Researcher: How can a nanobody grip a site that mixes greasy side chains, charged groups and backbone in need of hydrogen bonds? The target is the preprotein translocase subunit SecB from Bifidobacterium.

Target sequence: MTERNLVSQFRQTESSASVKWLGADDDDVRYAMRVNFATSPTNTKSSHTLLLKTTVAFIRYSSVDELDKQSDSAIDAESVFFVEATTAEANAYELVAELWPVIRWAVLTQVNLLGKDMSRWLPVRISATDIVAD

Starting nanobody: QVQLQESGGGLVQAGGSLRLSCAASGSISRNIVLGWYRQAPGKQRELVAVIMFDRIDYADSVKGRFTISRDNAKNTVYLQMDSLRPEDTAVYYCNARNLQKNGPRYWGQGTQVTVSS

Here is the predicted structure of the unmutated complex.
Amino acid sequence: MTERNLVSQFRQTESSASVKWLGADDDDVRYAMRVNFATSPTNTKSSHTLLLKTTVAFIRYSSVDELDKQSDSAIDAESVFFVEATTAEANAYELVAELWPVIRWAVLTQVNLLGKDMSRWLPVRISATDIVAD
Amino acid sequence: QVQLQESGGGLVQAGGSLRLSCAASGSISRNIVLGWYRQAPGKQRELVAVIMFDRIDYADSVKGRFTISRDNAKNTVYLQMDSLRPEDTAVYYCNARNLQKNGPRYWGQGTQVTVSS
């Protein structure tokens, strides 16, 4: 029928962020982002659970030439969720896409505690094909 | 590995339009930066348009005249070039890379665009 209920339960278990660029941003500064994830087994006996680690890197640039030359992140954020999937065969890419609004909220919250508002650079929705596995 | 093949170049009069295509083979995610570069004779290669995820940016020299787009189902990137000028004459290259400083860059063979006055 639908894949809308891929996740039955979830909770965040780890959250962190760091700001590496300490200077001011001019009006023409933009951010590219890279999203990666990794999964690992839980310490439970259930085959329906996993730890889902999502890493978001924000790459600062002011022109296409600068983006072409620079790949170091200016801001990094990481979130780990305990996830119970509705089936044991759930695709991890699809789990990340379904949880993305919550992952996005977690990332933006941590970065905001460090004084950065990155909401306009992080899409509200993503698809499973947008994500790179570690 | 990613392999890239450009097409759609040719001879066009100033003020005309061309649409370049870049077909990618292999696995490619939208988290990879895709771009169009150009190189005129005797000049350095320059980035003219880039698409990464859903973000798009252009060099100032082509802004408003060129449009980059992506068809994920066909694994293809396009460059629509309108209001062409003789100074747009160049070999146009498709490029793929991730945003890591030392990550691999994949290049196509290039397609010639010639704009006559």

Modeller: The structures and binding outcomes here are computer predictions, not measurements. Each variant is compared with the template, the best design so far. Numbering is sequential along each chain and follows no antibody scheme.

Researcher: What does M52Q do in the binder's CDR2?

Modeller: It ranks far better and becomes the template. Methionine rests against target A32 and L67, whereas glutamine lies against target M33 and hydrogen-bonds to its backbone. An amide that satisfies the main chain plausibly suits this spot better than grease alone. Binder S29 also gains a bond to the backbone of target D130.

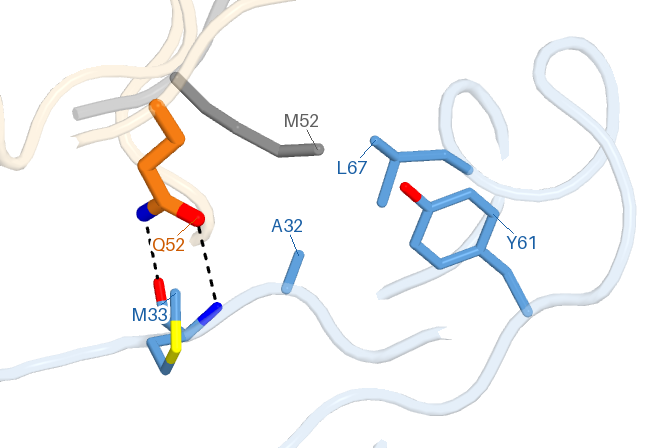
M52Q near target A32, M33 and L67, with the old side chain gray, the new one orange and target residues blue. Dashes in these pictures mark polar contacts in a single prediction; some don't hold up in repeat predictions, and the text doesn't count them.

Researcher: And F53N, next door?

Modeller: Binding is predicted to weaken greatly, so F53 stays. Its ring covers target M33 and P123, while asparagine only grazes M33. Losing that nonpolar cover probably hurts in this template.

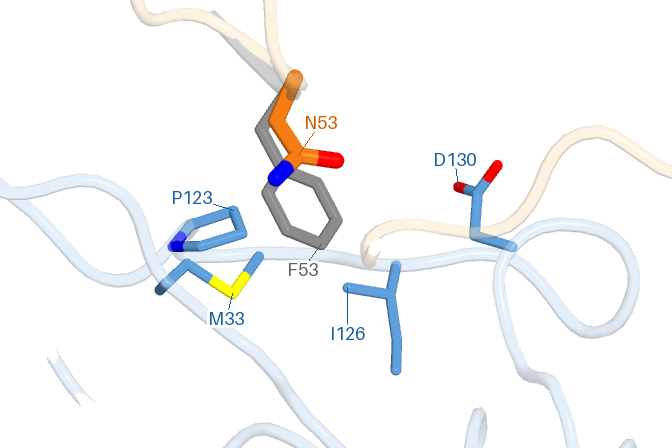
F53N beside target M33, P123, I126 and D130.

Researcher: What about R97L with N102G in CDR3?

Modeller: The pair ranks far worse and is dropped. Leucine still touches target L67 but cannot make arginine's hydrogen bond to its backbone. Binder position 102 has no lasting contact either way. The pose shifts, and binder R55 loses its bond to target Y61. This variant alone cannot apportion the damage.

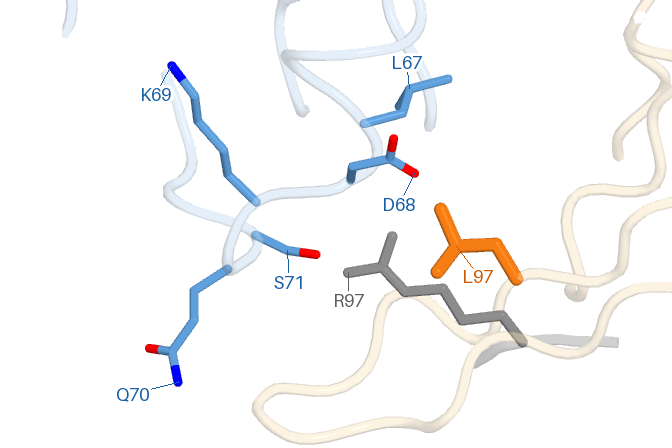
R97L alongside target L67 through S71.

Researcher: How does A59M in CDR2 fare?

Modeller: It ranks worse, leaving the template unchanged. Alanine just brushes target V64, and the longer methionine finds no steady partner. The contacts do not clearly explain the loss.

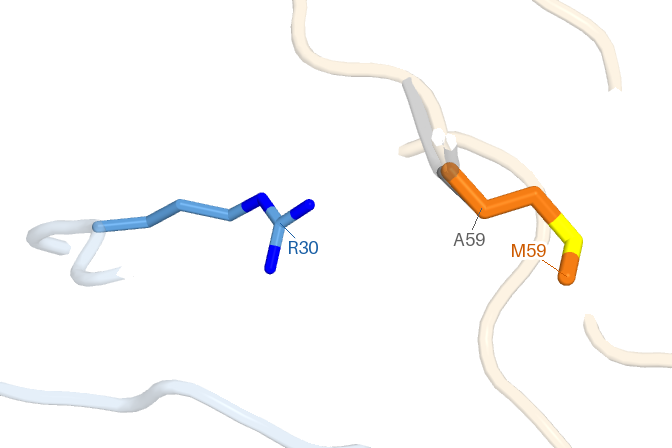
A59M near target R30, with the old binder laid onto the new pose.

Researcher: What happens with R55N in the same loop?

Modeller: It is predicted to stabilize the complex and is carried forward. Arginine leans on target A32 and Y61, hydrogen-bonding to the latter. Asparagine instead sits against target W121 and bonds to its backbone. A short, neutral side chain may fit better here, and it removes a positive charge that lies near target R30 in the starting design.

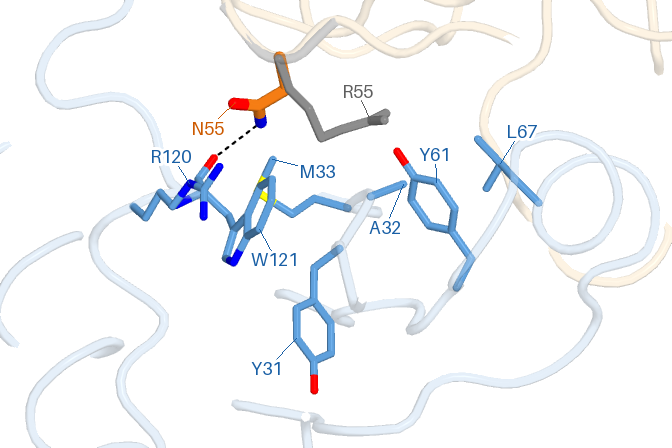
R55N among target A32, Y61, R120 and W121.

Researcher: And R30M together with V33L in the binder's CDR1?

Modeller: This variant ranks better and takes over as the template. Binder position 30 gives up a salt bridge with target D130, but methionine nestles among target M33, V35, W100, P123 and I126, while its backbone bonds to that of D130. Binder L33 reaches target L67, where valine has no steady contact. Both changes plausibly bury more nonpolar surface, and neither can take sole credit.

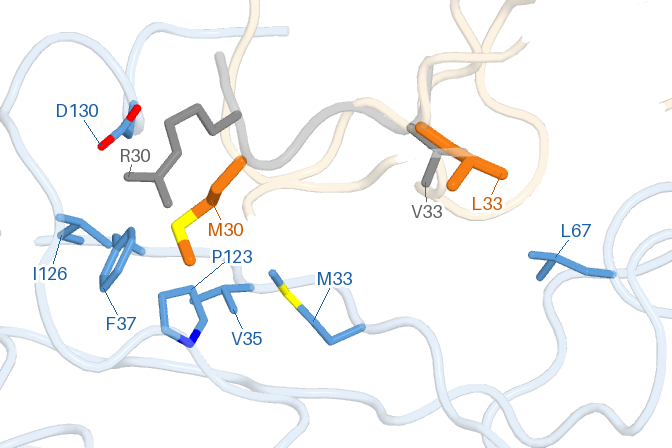
R30M and V33L with target M33, V35, L67, P123, I126 and D130.

Researcher: What does R105W do in CDR3?

Modeller: It is predicted to destabilize the complex greatly and is not kept. Arginine holds target D68 through both a salt bridge and a hydrogen bond to its backbone. The uncharged tryptophan hardly reaches D68, so its bulk apparently offers little in exchange.

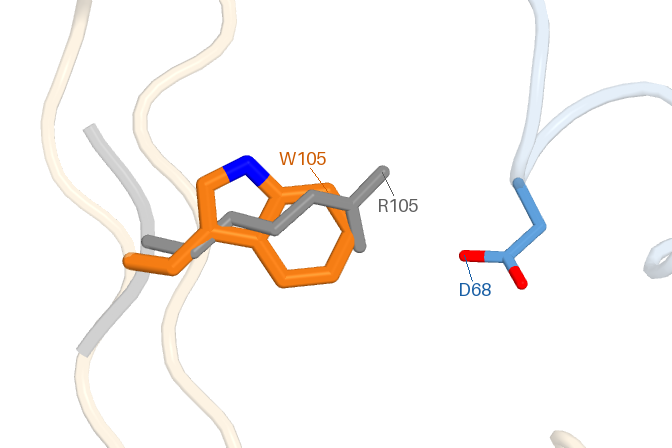
R105W next to target D68.

Researcher: How about S29N in CDR1 with K101R in CDR3?

Modeller: The ranking is about the same, and the template stands. Serine's hydrogen bond to target D134 gives way to glancing contacts along target T129 to V132. Lysine only skims target R34 and S71, and arginine finds no stable partner. Both positions seem peripheral.

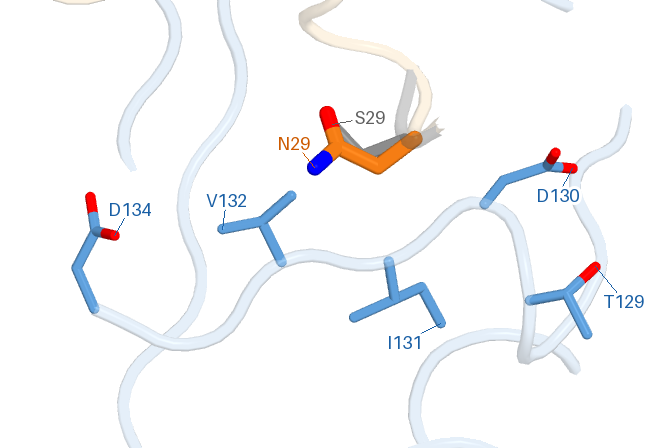
S29N near target T129 through V132 and D134.

Researcher: What does F53N do on the current template?

Modeller: This time predicted binding is essentially unchanged, and the template keeps F53. The ring now meets target P123, I126 and D130. Asparagine retains only P123, and binder N55 loses its bond to target W121. Binder M30 now covers target M33 in place of F53, which may make the ring dispensable. The cost of a change can depend on its neighbours.

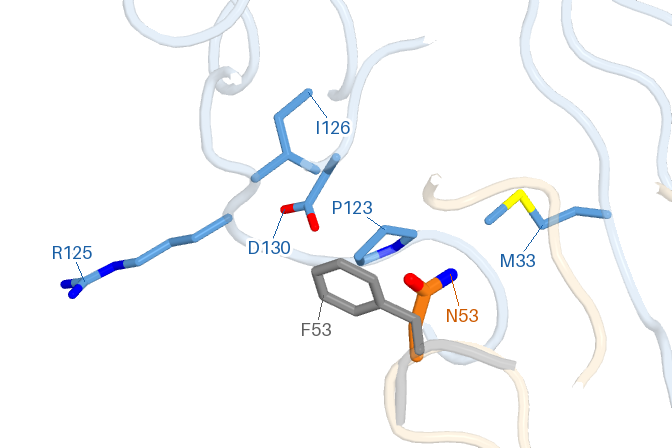
F53N with target M33, P123, R125, I126 and D130.

Researcher: And S29G with L99Q, in CDR1 and CDR3?

Modeller: They rank about level with the template and are not adopted. Glycine loses the bond to target D134. Glutamine preserves leucine's contacts with target R34 and I59 and adds bonds to the backbone of target L67 and Q70. However, the pose shifts and binder M30 leaves target M33, V35 and P123, so gains and losses may cancel.

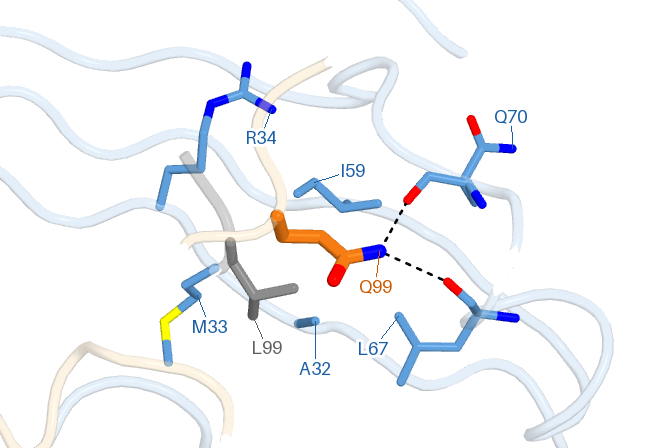
L99Q among target R34, I59, L67 and Q70.

Researcher: What comes of N31F with R105Y in those same loops?

Modeller: Predicted binding is much weaker, so neither is kept. Phenylalanine reaches target V35, F37, W100 and I126, but forfeits asparagine's bonds to target D134 and the V35 backbone. The pose moves and binder M30 loses much of its seat, suggesting competition for one patch. Tyrosine keeps the bond to the target D68 backbone but lacks the salt bridge. Either change could be responsible.

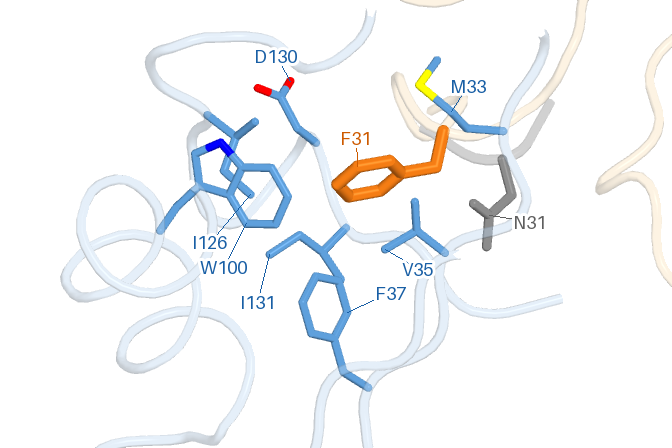
N31F beside target V35, F37, W100 and I126.

Researcher: What about R97L by itself?

Modeller: It ranks far worse, and R97 stays. In this template arginine donates hydrogen bonds to the backbone of target L67 and Q70, while leucine merely rests on L67. The change is thus costly without N102G, probably because those backbone carbonyls lose their partner.

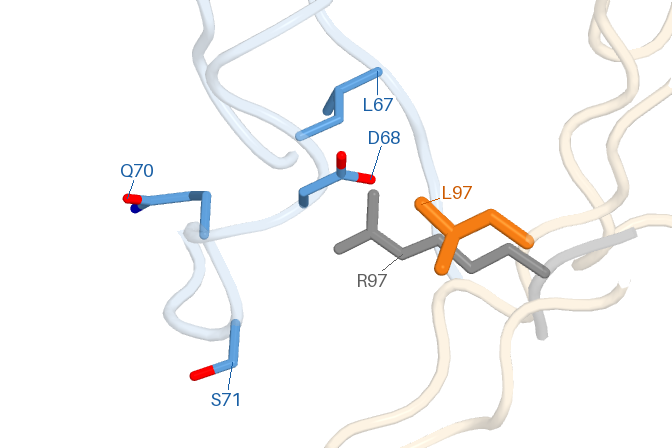
R97L near target L67, D68, Q70 and S71.

Researcher: And N31S combined with F53M?

Modeller: Predicted stability hardly moves, so the template remains. Serine loses the bond to target D134 but, like asparagine, touches target R34 and bonds to the V35 backbone. Methionine keeps the ring's contacts with target P123 and D130, trading I126 for M33. Each seems to preserve enough of the original role.

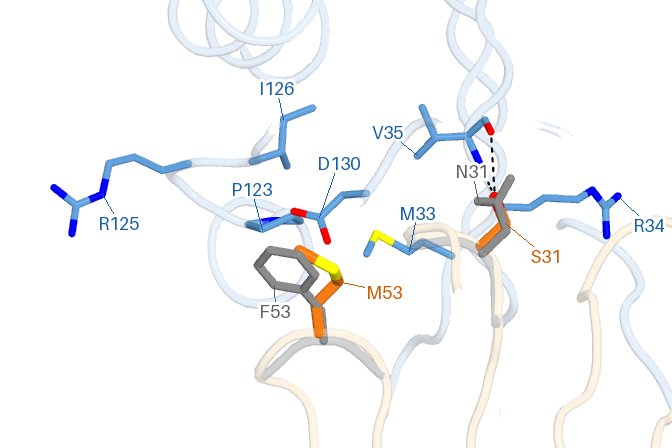
F53M and N31S with target M33, R34, V35, P123 and D130.

Researcher: How does K101R fare alone?

Modeller: It ranks about the same and is left out. Lysine only brushes target R34 and S71. Arginine puts its positive charge near target R34 without evident penalty, consistent with a loosely engaged position.

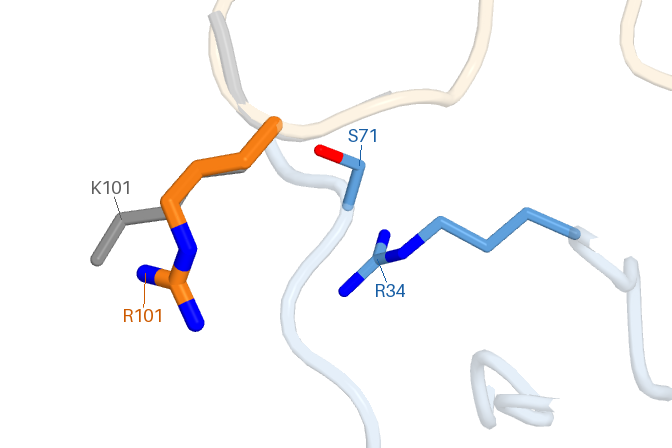
K101R near target R34 and S71.

Researcher: What about the binder changes L33Y and F53L?

Modeller: Together they are predicted to destabilize the complex sharply, and both are discarded. Tyrosine keeps target L67 and adds A32, while leucine at 53 holds target P123 but loses I126 and D130. Binder Q100 also loses its bond to target N36. Since this template tolerates asparagine at 53, the bulky tyrosine is the likelier cause, though no variant isolates it.

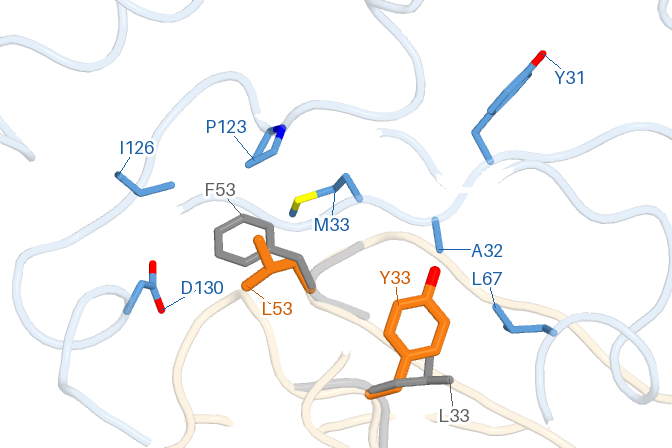
F53L and L33Y among target A32, L67, P123, I126 and D130.

Researcher: And R105G?

Modeller: It ranks worse and is set aside. Glycine has neither of arginine's links to target D68. The pose shifts, and binder framework residue Y37 loses its own bond to D68. The penalty is smaller than with tryptophan, which suggests that bulk adds a cost beyond the missing charge.

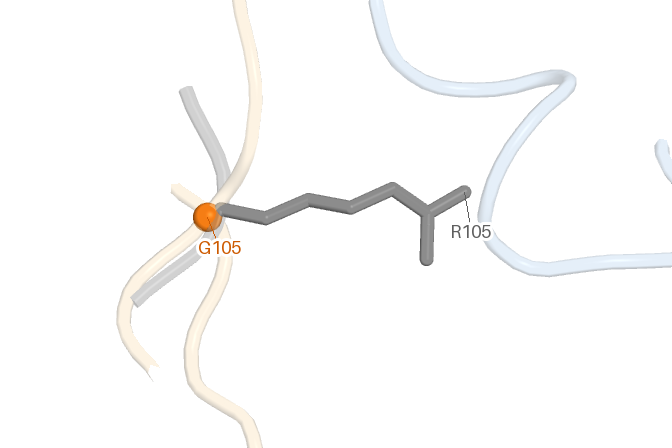
R105G with the old binder laid onto the new pose and no target residue close enough to draw.

Researcher: Which design is best overall?

Modeller: The one carrying R30M, V33L, M52Q and R55N. It ranks far better than the start, and its interface is predicted with confidence.

Final sequence: QVQLQESGGGLVQAGGSLRLSCAASGSISMNILLGWYRQAPGKQRELVAVIQFDNIDYADSVKGRFTISRDNAKNTVYLQMDSLRPEDTAVYYCNARNLQKNGPRYWGQGTQVTVSS

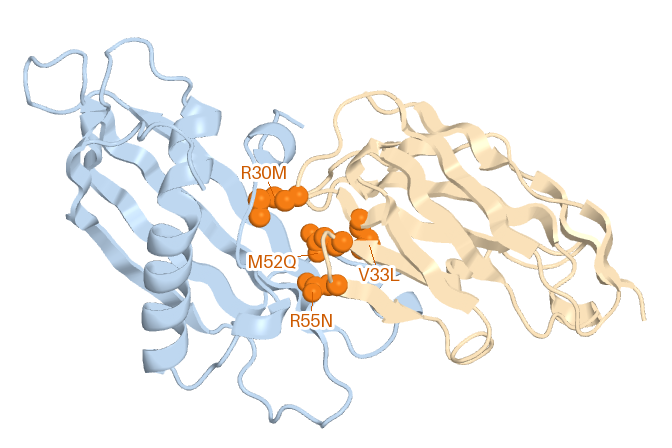
The whole final complex, with the target pale blue, the binder pale orange and side chains that differ from the start as orange spheres.

Researcher: So what does this target want from a binder?

Modeller: The predictions favor polar side chains that bond to its backbone: binder Q52 to target M33, N55 to target W121, R97 to target L67 and Q70, and a small polar residue at 31 to target V35. They favor arginine at binder 105 against target D68, which the binder's framework Y37 and L47 also touch. Binder D57 pairs with target R30, though no variant tests it.

Nonpolar side chains are favored, as a pair, at binder 30 and 33: methionine in the patch around target V35 and W100, and leucine on target L67. With those present, binder 53 is more forgiving, and 29 and 101 appear to matter little.

The predictions argue against replacing the binder's arginine at 97 or 105 and against methionine at 59. Less certainly, they disfavor aromatic rings at binder 31 and 33, and suggest that new contacts bring no gain when they displace binder M30.